Changes to a minibinder against a TetR family regulator

A tyrosine stood at the centre of the site, on a helical surface of alanines and other nonpolar residues bordered by charged side chains. It belonged to the target, a TetR family transcriptional regulator from the Parcubacteria group. All structures and binding outcomes described here came from computation, and none was measured.

Target sequence: MEPGTREKILAAARELFANQGFKSTSMSDIAAHVGITKAGLYYFFKNKESLYIAIVDDALRAAYEYLEQAVYSSNDLYRMIEALLVVGMRMGASFRAIEPGALDRSAPPYAAIVQRFEDVRRLVVACIERSGLPDPDVAAEVVLNAVHAYVVHTQCGVPRINQLDYARYLASIISNTKRT

Starting minibinder, 93 residues: MSEFLTVREAEEKLEREGRDPDDAGDVLYPAYRGSPELEELVRAVREAVDENAGEDLDSILLYLLENNEFEPEDFAIVLQLFVLLWRLSQRRR

Modelled complex:
Amino acid sequence: MEPGTREKILAAARELFANQGFKSTSMSDIAAHVGITKAGLYYFFKNKESLYIAIVDDALRAAYEYLEQAVYSSNDLYRMIEALLVVGMRMGASFRAIEPGALDRSAPPYAAIVQRFEDVRRLVVACIERSGLPDPDVAAEVVLNAVHAYVVHTQCGVPRINQLDYARYLASIISNTKRT
Amino acid sequence: MSEFLTVREAEEKLEREGRDPDDAGDVLYPAYRGSPELEELVRAVREAVDENAGEDLDSILLYLLENNEFEPEDFAIVLQLFVLLWRLSQRRR
């Protein structure tokens, strides 16, 4: 089986978005880079936003595969939080490199991205359940929000708190939460 | 129409076909077969996994990312190669 045109289109879009920016890249630029017609490109992708969403979806799938392996290779909460932080920091950098200017979040392809985030949330819930900790849905929400805040804060400036210290402290808080 | 394999599908394919772990990139990313850039990624990941045998998965990934200057757009590829090559290394034990 020969390499798919879809895969080549995604690769070209990743490169062009990273090198010249989302706004500055046209569908014609992508078609030319791949060596196909603009009509051929539209067969696979309706617009630039759909391409960006597909790139994000592929990256989230890669992230999920790593996180799944990390959760079931280690049996403790702070290792899971460390894995979330590593992925979150690097995904944030990757998405920044190819950032769109604006996205229509009502578009159908976003449902797939929402599902990818829900899949990650379920991994975190499962990890907390396996650890025997109370209120796993609530704890997972706290963990995910704390990881997200750390990633966003660090992307906006130099982090004041070492990533591993943050993970250890958060894991300690969650692990010492008592049922009442 | 989709030409992307999951890590587990790629692992199964490599095993079924008796292929060397160095073929991981060709199986996961057939559009890039023979690419020097892909071969460099595979080599970097395989070295990190082999040199850190026995370490925790997340520690090996941190080592890989700290000792290589990967382009941001390559991170998804690096992650998939990492998980695949790590899983293959665990089977050889």
């Amino acid at each position: 089986m020969e390499p798919g045109t879809r895969e080549k289109i995604l690769a070209a879009a990743r490169e062009l978005f990273a090198n010249q920016g989302f706004k500055s890249t046209s569908m014609s630029d992508i078609a030319a880079h791949v060596g196909i017609t603009k009509a051929g490109l539209y067969y696979f992708f309706k617009n630039k936003e759909s391409l960006y969403i597909a790139i994000v979806d592929d990256a989230l799938r890669a992230a999920y595969e790593y996180l799944e392996q990390a959760v079931y290779s280690s049996n403790d909460l702070y290792r899971m939080i460390e894995a979330l932080l590593v992925v979150g920091m690097r995904m944030g950098a990757s998405f920044r490199a190819i950032e769109p200017g604006a996205l229509d979040r009502s578009a159908p392809p976003y449902a797939a991205i929402v599902q990818r985030f829900e899949d990650v949330r379920r991994l975190v819930v499962a990890c907390i359940e396996r650890s025997g900790l109370p209120d796993p849905d609530v704890a997972a929400e706290v963990v995910l929000n704390a990881v997200h805040a750390y990633v966003v804060h660090t992307q906006c400036g130099v982090p004041r708190i070492n990533q591993l210290d943050y993970a250890r402290y958060l894991a300690s808080i969650i692990s010492n939460t008592k049922r009442t | 129409m989709s030409e992307f394999l999951t890590v587990r599908e790629a692992e199964e394919k490599l095993e079924r076909e008796g292929r060397d772990p160095d073929d991981a990139g060709d199986v996961l990313y057939p559009a890039y077969r023979g690419s020097p850039e892909l071969e460099e990624l595979v080599r970097a990941v395989r070295e990190a996994v082999d040199e850190n045998a026995g370490e925790d998965l997340d520690s090996i990934l941190l080592y890989l990312l700290e000792n290589n200057e990967f382009e941001p757009e390559d991170f998804a590829i690096v992650l998939q190669l990492f998980v695949l090559l790590w899983r293959l290394s665990q089977r050889r034990r």

Each mutant was made from, and compared with, the best design so far, called the parent sequence. Changes always refer to the binder.

The first mutant, p.Arg8Leu + p.Leu65Val + p.Phe70Thr, ranked far worse. In the parent sequence, Arg8 in helix 1 formed a salt bridge with target Glu68, while Leu65 in helix 4 rested against target Arg90, which loop residue Phe70 only grazed. The mutant could not be placed reliably, so the lost charge and the smaller side chains all remained possible causes.

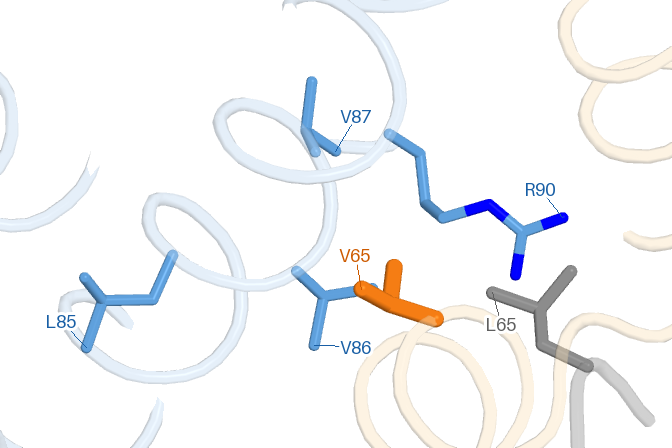
The p.Leu65Val change on the parent pose near target Val86 and Arg90, with the old side chain gray, the new one orange and target residues blue. The close-ups each come from a single predicted structure, whose polar contacts are dashed; the discussion ignores those that don't recur across predictions.

With p.Phe75Met + p.Val83Leu, the modelled interaction got weaker. Both positions lay in helix 5. Phe75 had covered target Arg90 and Met91, whereas methionine kept only Met91. Leucine at 83 stayed against target Gln69 but exchanged Tyr66 for Glu65. Losing the broad aromatic face may have been costly, though this pair could not separate the effects.

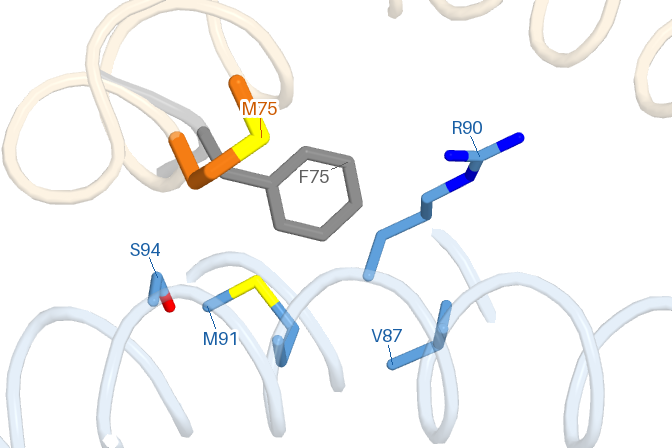
The p.Phe75Met change beside target Val87, Arg90 and Met91.

Next, p.Glu3Pro + p.Asp58Tyr + p.Val83Asn ranked far worse and gave no dependable complex. Loop residue Glu3 had hardly reached the target, but binder Asp58 in helix 4 had paired with target Arg79, and Val83 had lain against target Tyr66 and Gln69. Removing a salt bridge and making a nonpolar contact polar were both plausible penalties.

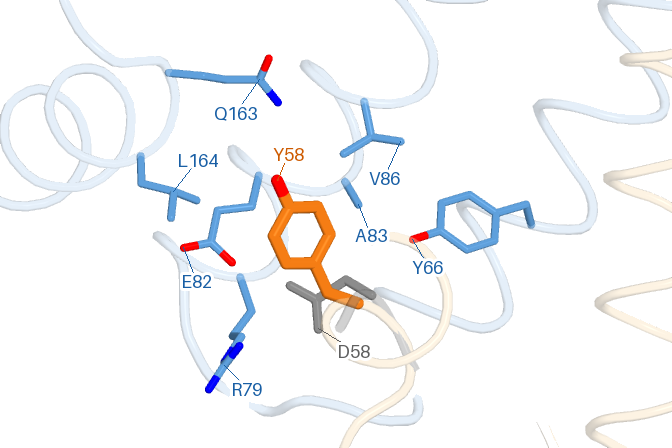
The p.Asp58Tyr change on the parent pose, near target Tyr66, Arg79 and Glu82.

The modelled interaction also got far weaker with p.Glu3Ala + p.Phe70Glu. These loop residues had only brushed target Glu7 and Arg90, respectively, and no reliable pose emerged. The contacts did not explain so large a loss.

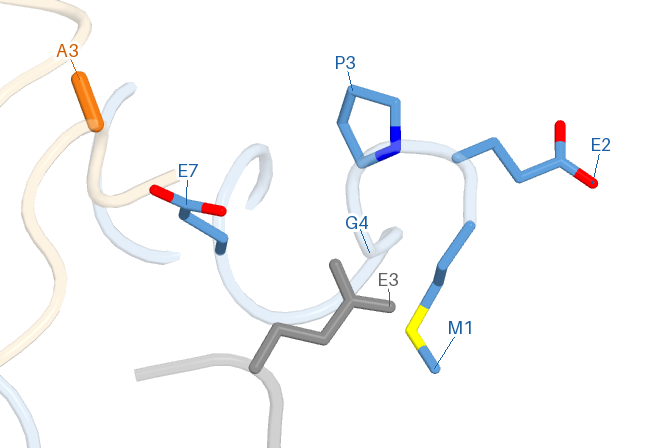
The p.Glu3Ala change on the parent pose, near target Pro3 and Glu7.

The mutant p.Ala31Gly + p.Asp56Ser ranked about the same and was not kept. In one loop, Ala31's contact with target Pro3 gave way to a backbone hydrogen bond from Gly31 to target Glu7. In another, serine replaced Asp56's salt bridge to target Arg79 with a hydrogen bond. Gain and loss may have cancelled.

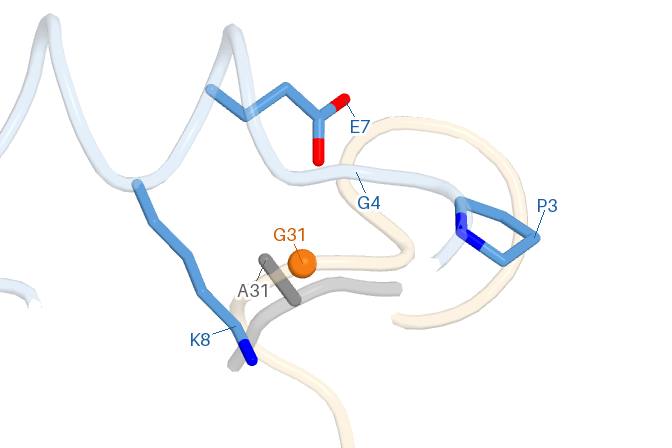
The p.Ala31Gly change beside target Pro3 and Glu7.

With p.Phe4Gln + p.Gln80Arg, the modelled interaction got stronger. In helix 5, Arg80 kept glutamine's contact with target Ala62 and turned its hydrogen bond to target Glu65 into a salt bridge, despite the nearby positive charge of target Arg61. Loop residue Phe4 had leaned on target Glu7 and Leu10, whereas Gln4 scarcely met the surface. The new charge pair seemed the likelier benefit, although neither change was tested alone. Both entered the parent sequence.

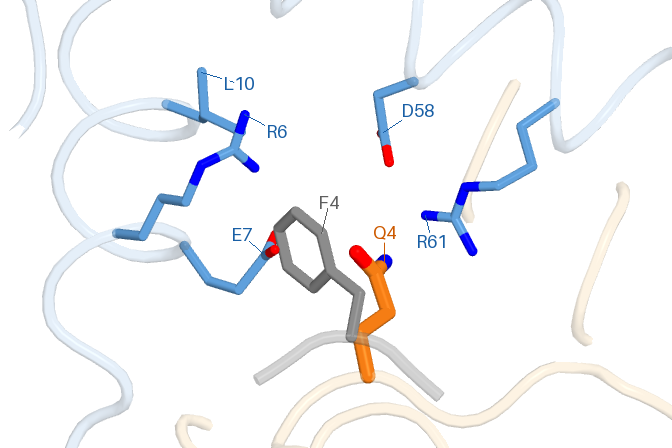
The p.Phe4Gln change near target Glu7, Leu10, Asp58 and Arg61.

On its own, p.Val83Leu ranked better and was carried forward. The longer side chain again moved from target Tyr66 to Glu65 while keeping Gln69. Among shifts elsewhere, binder Phe75 gained target Val87, and binder Arg8 lost its salt bridge. Leucine may have seated helix 5 more snugly. This cast suspicion on Met75 in the earlier pairing, although the parent sequence had since changed.

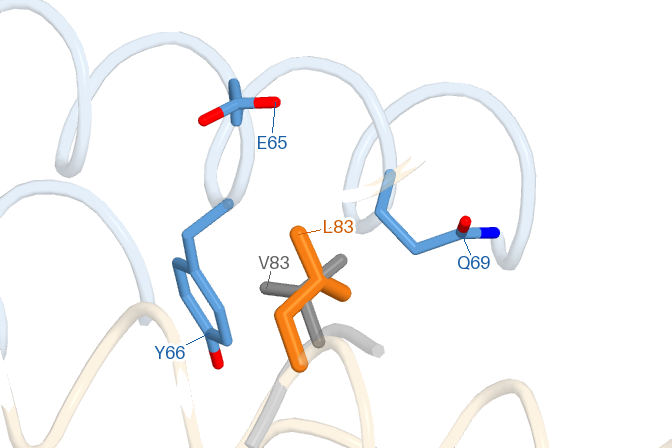
The p.Val83Leu change beside target Glu65, Tyr66 and Gln69.

The single change p.Leu57Ile left the ranking essentially level and was not kept. Both isomers fitted against target Tyr66, Gln69 and Ala70 from helix 4, suggesting that this patch accepted either branching pattern.

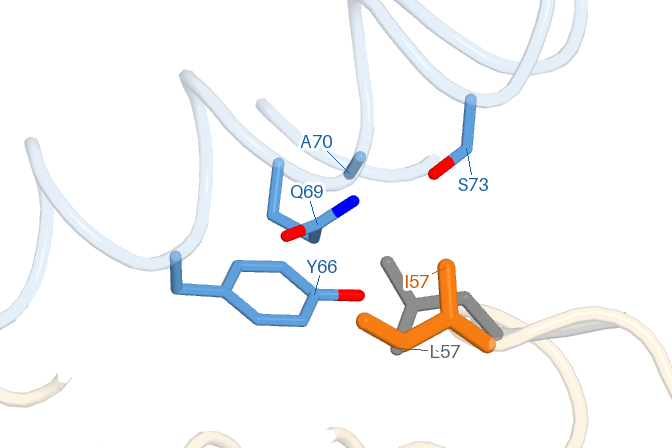
The p.Leu57Ile change beside target Tyr66, Gln69 and Ala70.

With p.Asp58Phe, the modelled interaction got far weaker. Binder Asp58 had formed a salt bridge with target Arg79, despite lying close to target Glu82. No trustworthy pose remained. As with tyrosine earlier, a bulky uncharged ring probably suited this charged spot poorly, and here the change was isolated.

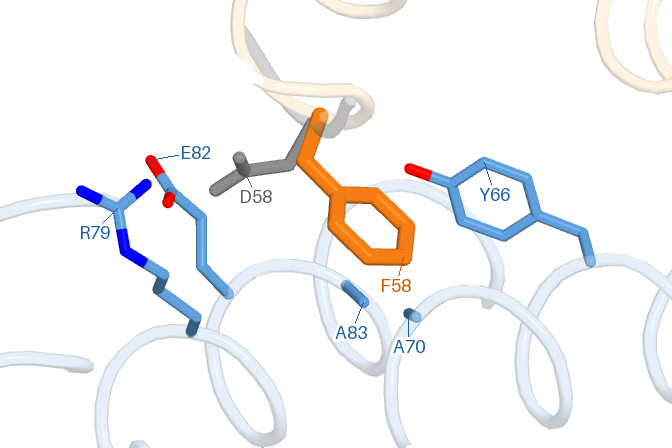
The p.Asp58Phe change on the parent pose, near target Tyr66, Arg79 and Glu82.

The pair p.Ala31Gly + p.Pro72Asp made little difference to the ranking, and the parent sequence stayed. Gly31 largely gave up the contact that alanine now made with target Lys8. In helix 5, Asp72 retained proline's hydrogen bond to target Ser94 and also touched Ala93. That bond used the backbone, which may explain why it survived the swap.

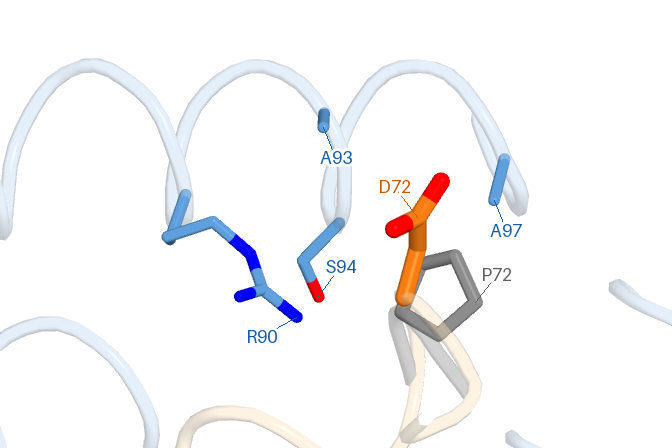
The p.Pro72Asp change near target Arg90, Ala93 and Ser94.

Combined, p.Leu57Ile + p.Asp58Phe ranked far worse, without a credible placement. Since isoleucine alone had been tolerated and phenylalanine alone had not, replacing the acidic partner of target Arg79 was again the likely cause.

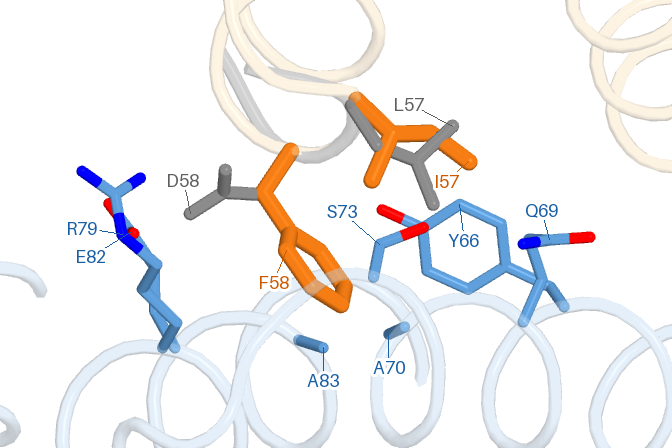
The p.Leu57Ile + p.Asp58Phe changes on the parent pose, near target Tyr66, Gln69 and Arg79.

For p.Asp56Pro + p.Arg80Met, the modelled interaction was far weaker. In the parent sequence, Asp56 paired with target Arg79, while Arg80 bridged to target Asp58 and Glu65 and hydrogen bonded to the backbone of that aspartate. Neither replacement carried a charge, and proline could also have strained the loop. The pose was too uncertain to distinguish these possibilities.

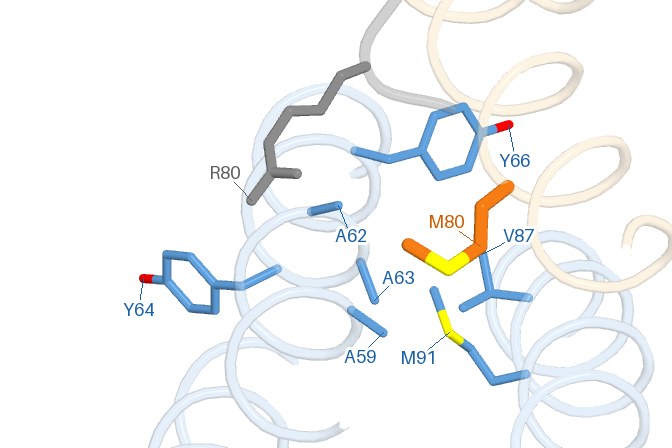
The p.Arg80Met change on the parent pose, near target Ala59, Ala62 and Tyr66.

The mutant p.Ala31Gly + p.Tyr32Leu + p.Glu73Tyr ranked better and became the parent sequence. Gly31 made a backbone hydrogen bond to target Glu7, which binder Pro30 now touched too, and Leu32 kept tyrosine's contacts with target Lys8 and Ala11. In helix 5, Tyr73 retained target Arg14 and Ala18 and added Glu15. A closer loop fit or the ring's wider reach could have helped, although Gly31 had brought no net gain in its earlier pairings.

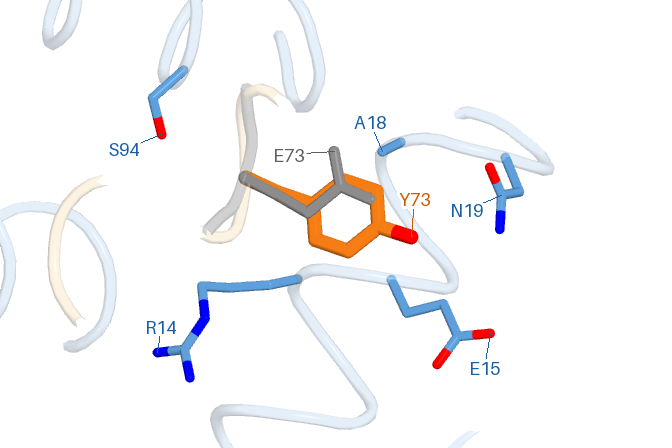
The p.Glu73Tyr change beside target Arg14, Glu15 and Ala18.

Then p.Leu57Ile + p.Pro72Asp + p.Leu83Val ranked far worse. Ile57 kept the same neighbours, Asp72 traded contact with target Ala93 for a salt bridge to Arg90, and Val83 shifted from target Glu65 back to Tyr66. Binder Leu65 lost target Arg90, binder Leu32 lost target Ala11, and binder Arg80 lost its hydrogen bond to the target backbone. Because the first two changes had appeared in neutral mutants, undoing Leu83 was the leading suspect, though a combined effect remained possible.

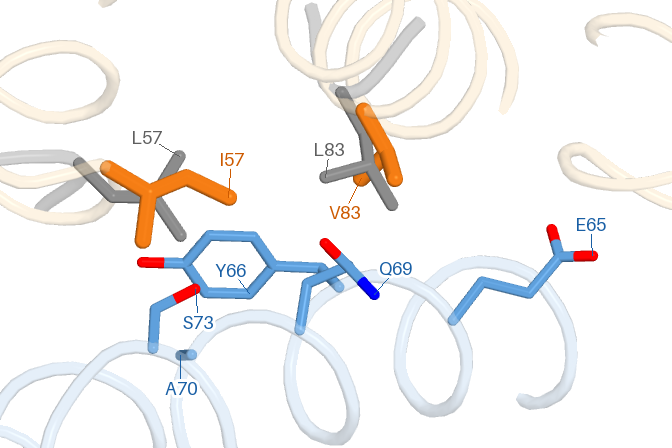
The p.Leu57Ile + p.Leu83Val changes around target Glu65, Tyr66 and Gln69.

With p.Val7Ile + p.Tyr73Glu, the modelled interaction was about unchanged, and neither change was kept. Ile7 in helix 1 preserved valine's packing and backbone hydrogen bond with target Glu65. Glu73 held target Ala18 but lost Arg14 and Glu15, while binder Arg80 lost both its bonds to target Asp58 and its unfavorable approach to target Arg61. Tyr73 thus looked dispensable, hinting that the loop changes had contributed to the earlier gain.

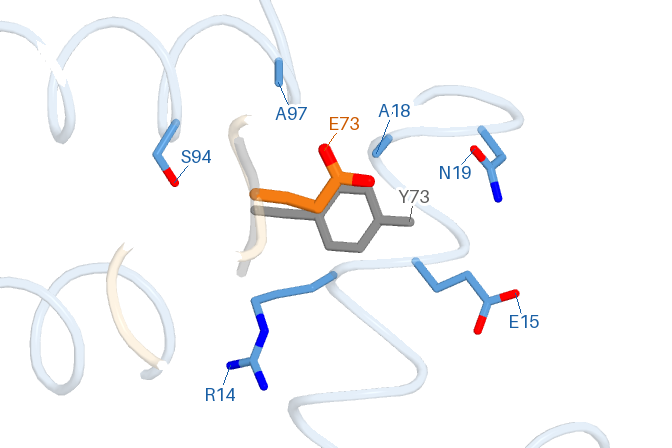
The p.Tyr73Glu change beside target Arg14, Glu15 and Ala18.

The mutant p.Val7Ile + p.Leu32Gly + p.Leu79Asp ranked far worse and had no convincing pose. Leu79 in helix 5 had sat against target Ala62 and Tyr66, where burying a carboxylate would probably be costly. Glycine also removed the side chain that met target Lys8 and Ala11. Either could have been responsible, whereas Ile7 had seemed tolerated before.

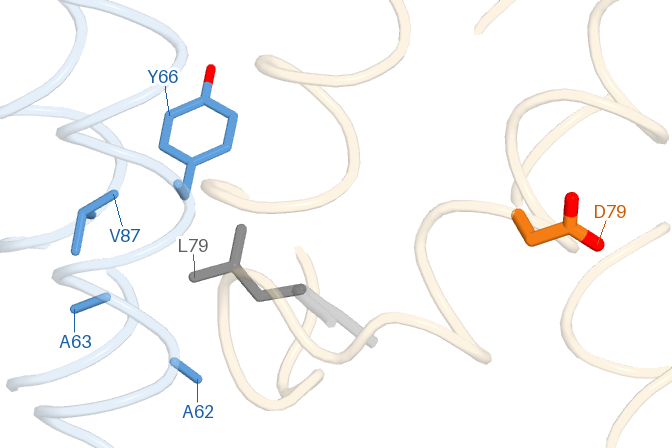
The p.Leu79Asp change on the parent pose, near target Ala62, Ala63 and Tyr66.

The best design overall carried p.Phe4Gln + p.Ala31Gly + p.Tyr32Leu + p.Glu73Tyr + p.Gln80Arg + p.Val83Leu. It ranked far better than the start, and its interface was predicted with confidence.

Final sequence: MSEQLTVREAEEKLEREGRDPDDAGDVLYPGLRGSPELEELVRAVREAVDENAGEDLDSILLYLLENNEFEPYDFAIVLRLFLLLWRLSQRRR

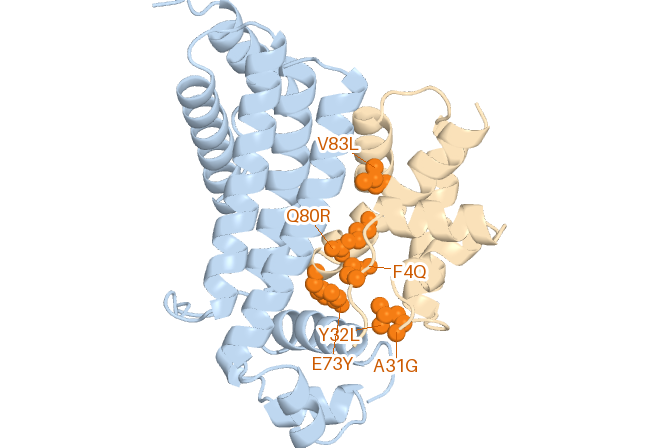
The whole final complex, with the target pale blue, the binder pale orange and side chains that differ from the start as orange spheres.

The predictions favored a nonpolar face on binder helices 4 and 5. Binder Leu57, Leu61, Leu79 and Phe82 surrounded target Tyr66, and binder Phe75 covered target Val87, Arg90 and Met91, although Leu61 and Phe82 were never varied. Binder position 57 accepted leucine or isoleucine, while position 83 did better with leucine than valine against target Glu65 and Gln69.

Around that core, the predictions favored complementary charge, with binder Asp56 and Asp58 near target Arg79 and binder Arg80 facing target Glu65. In the final model, binder Asp56 held the Arg79 salt bridge, while binder Asp58 hydrogen bonded to target Tyr66. Binder Gly31 and Leu32 suited the target helix bearing Glu7, Lys8 and Ala11, and binder positions 7 and 73 appeared more permissive. The clearest thing to avoid was an aromatic ring at binder position 58. Evidence from combined changes also argued against a charge at 79, a polar residue at 83, losing the ring at 75, and removing the charges at 56 and 80 together.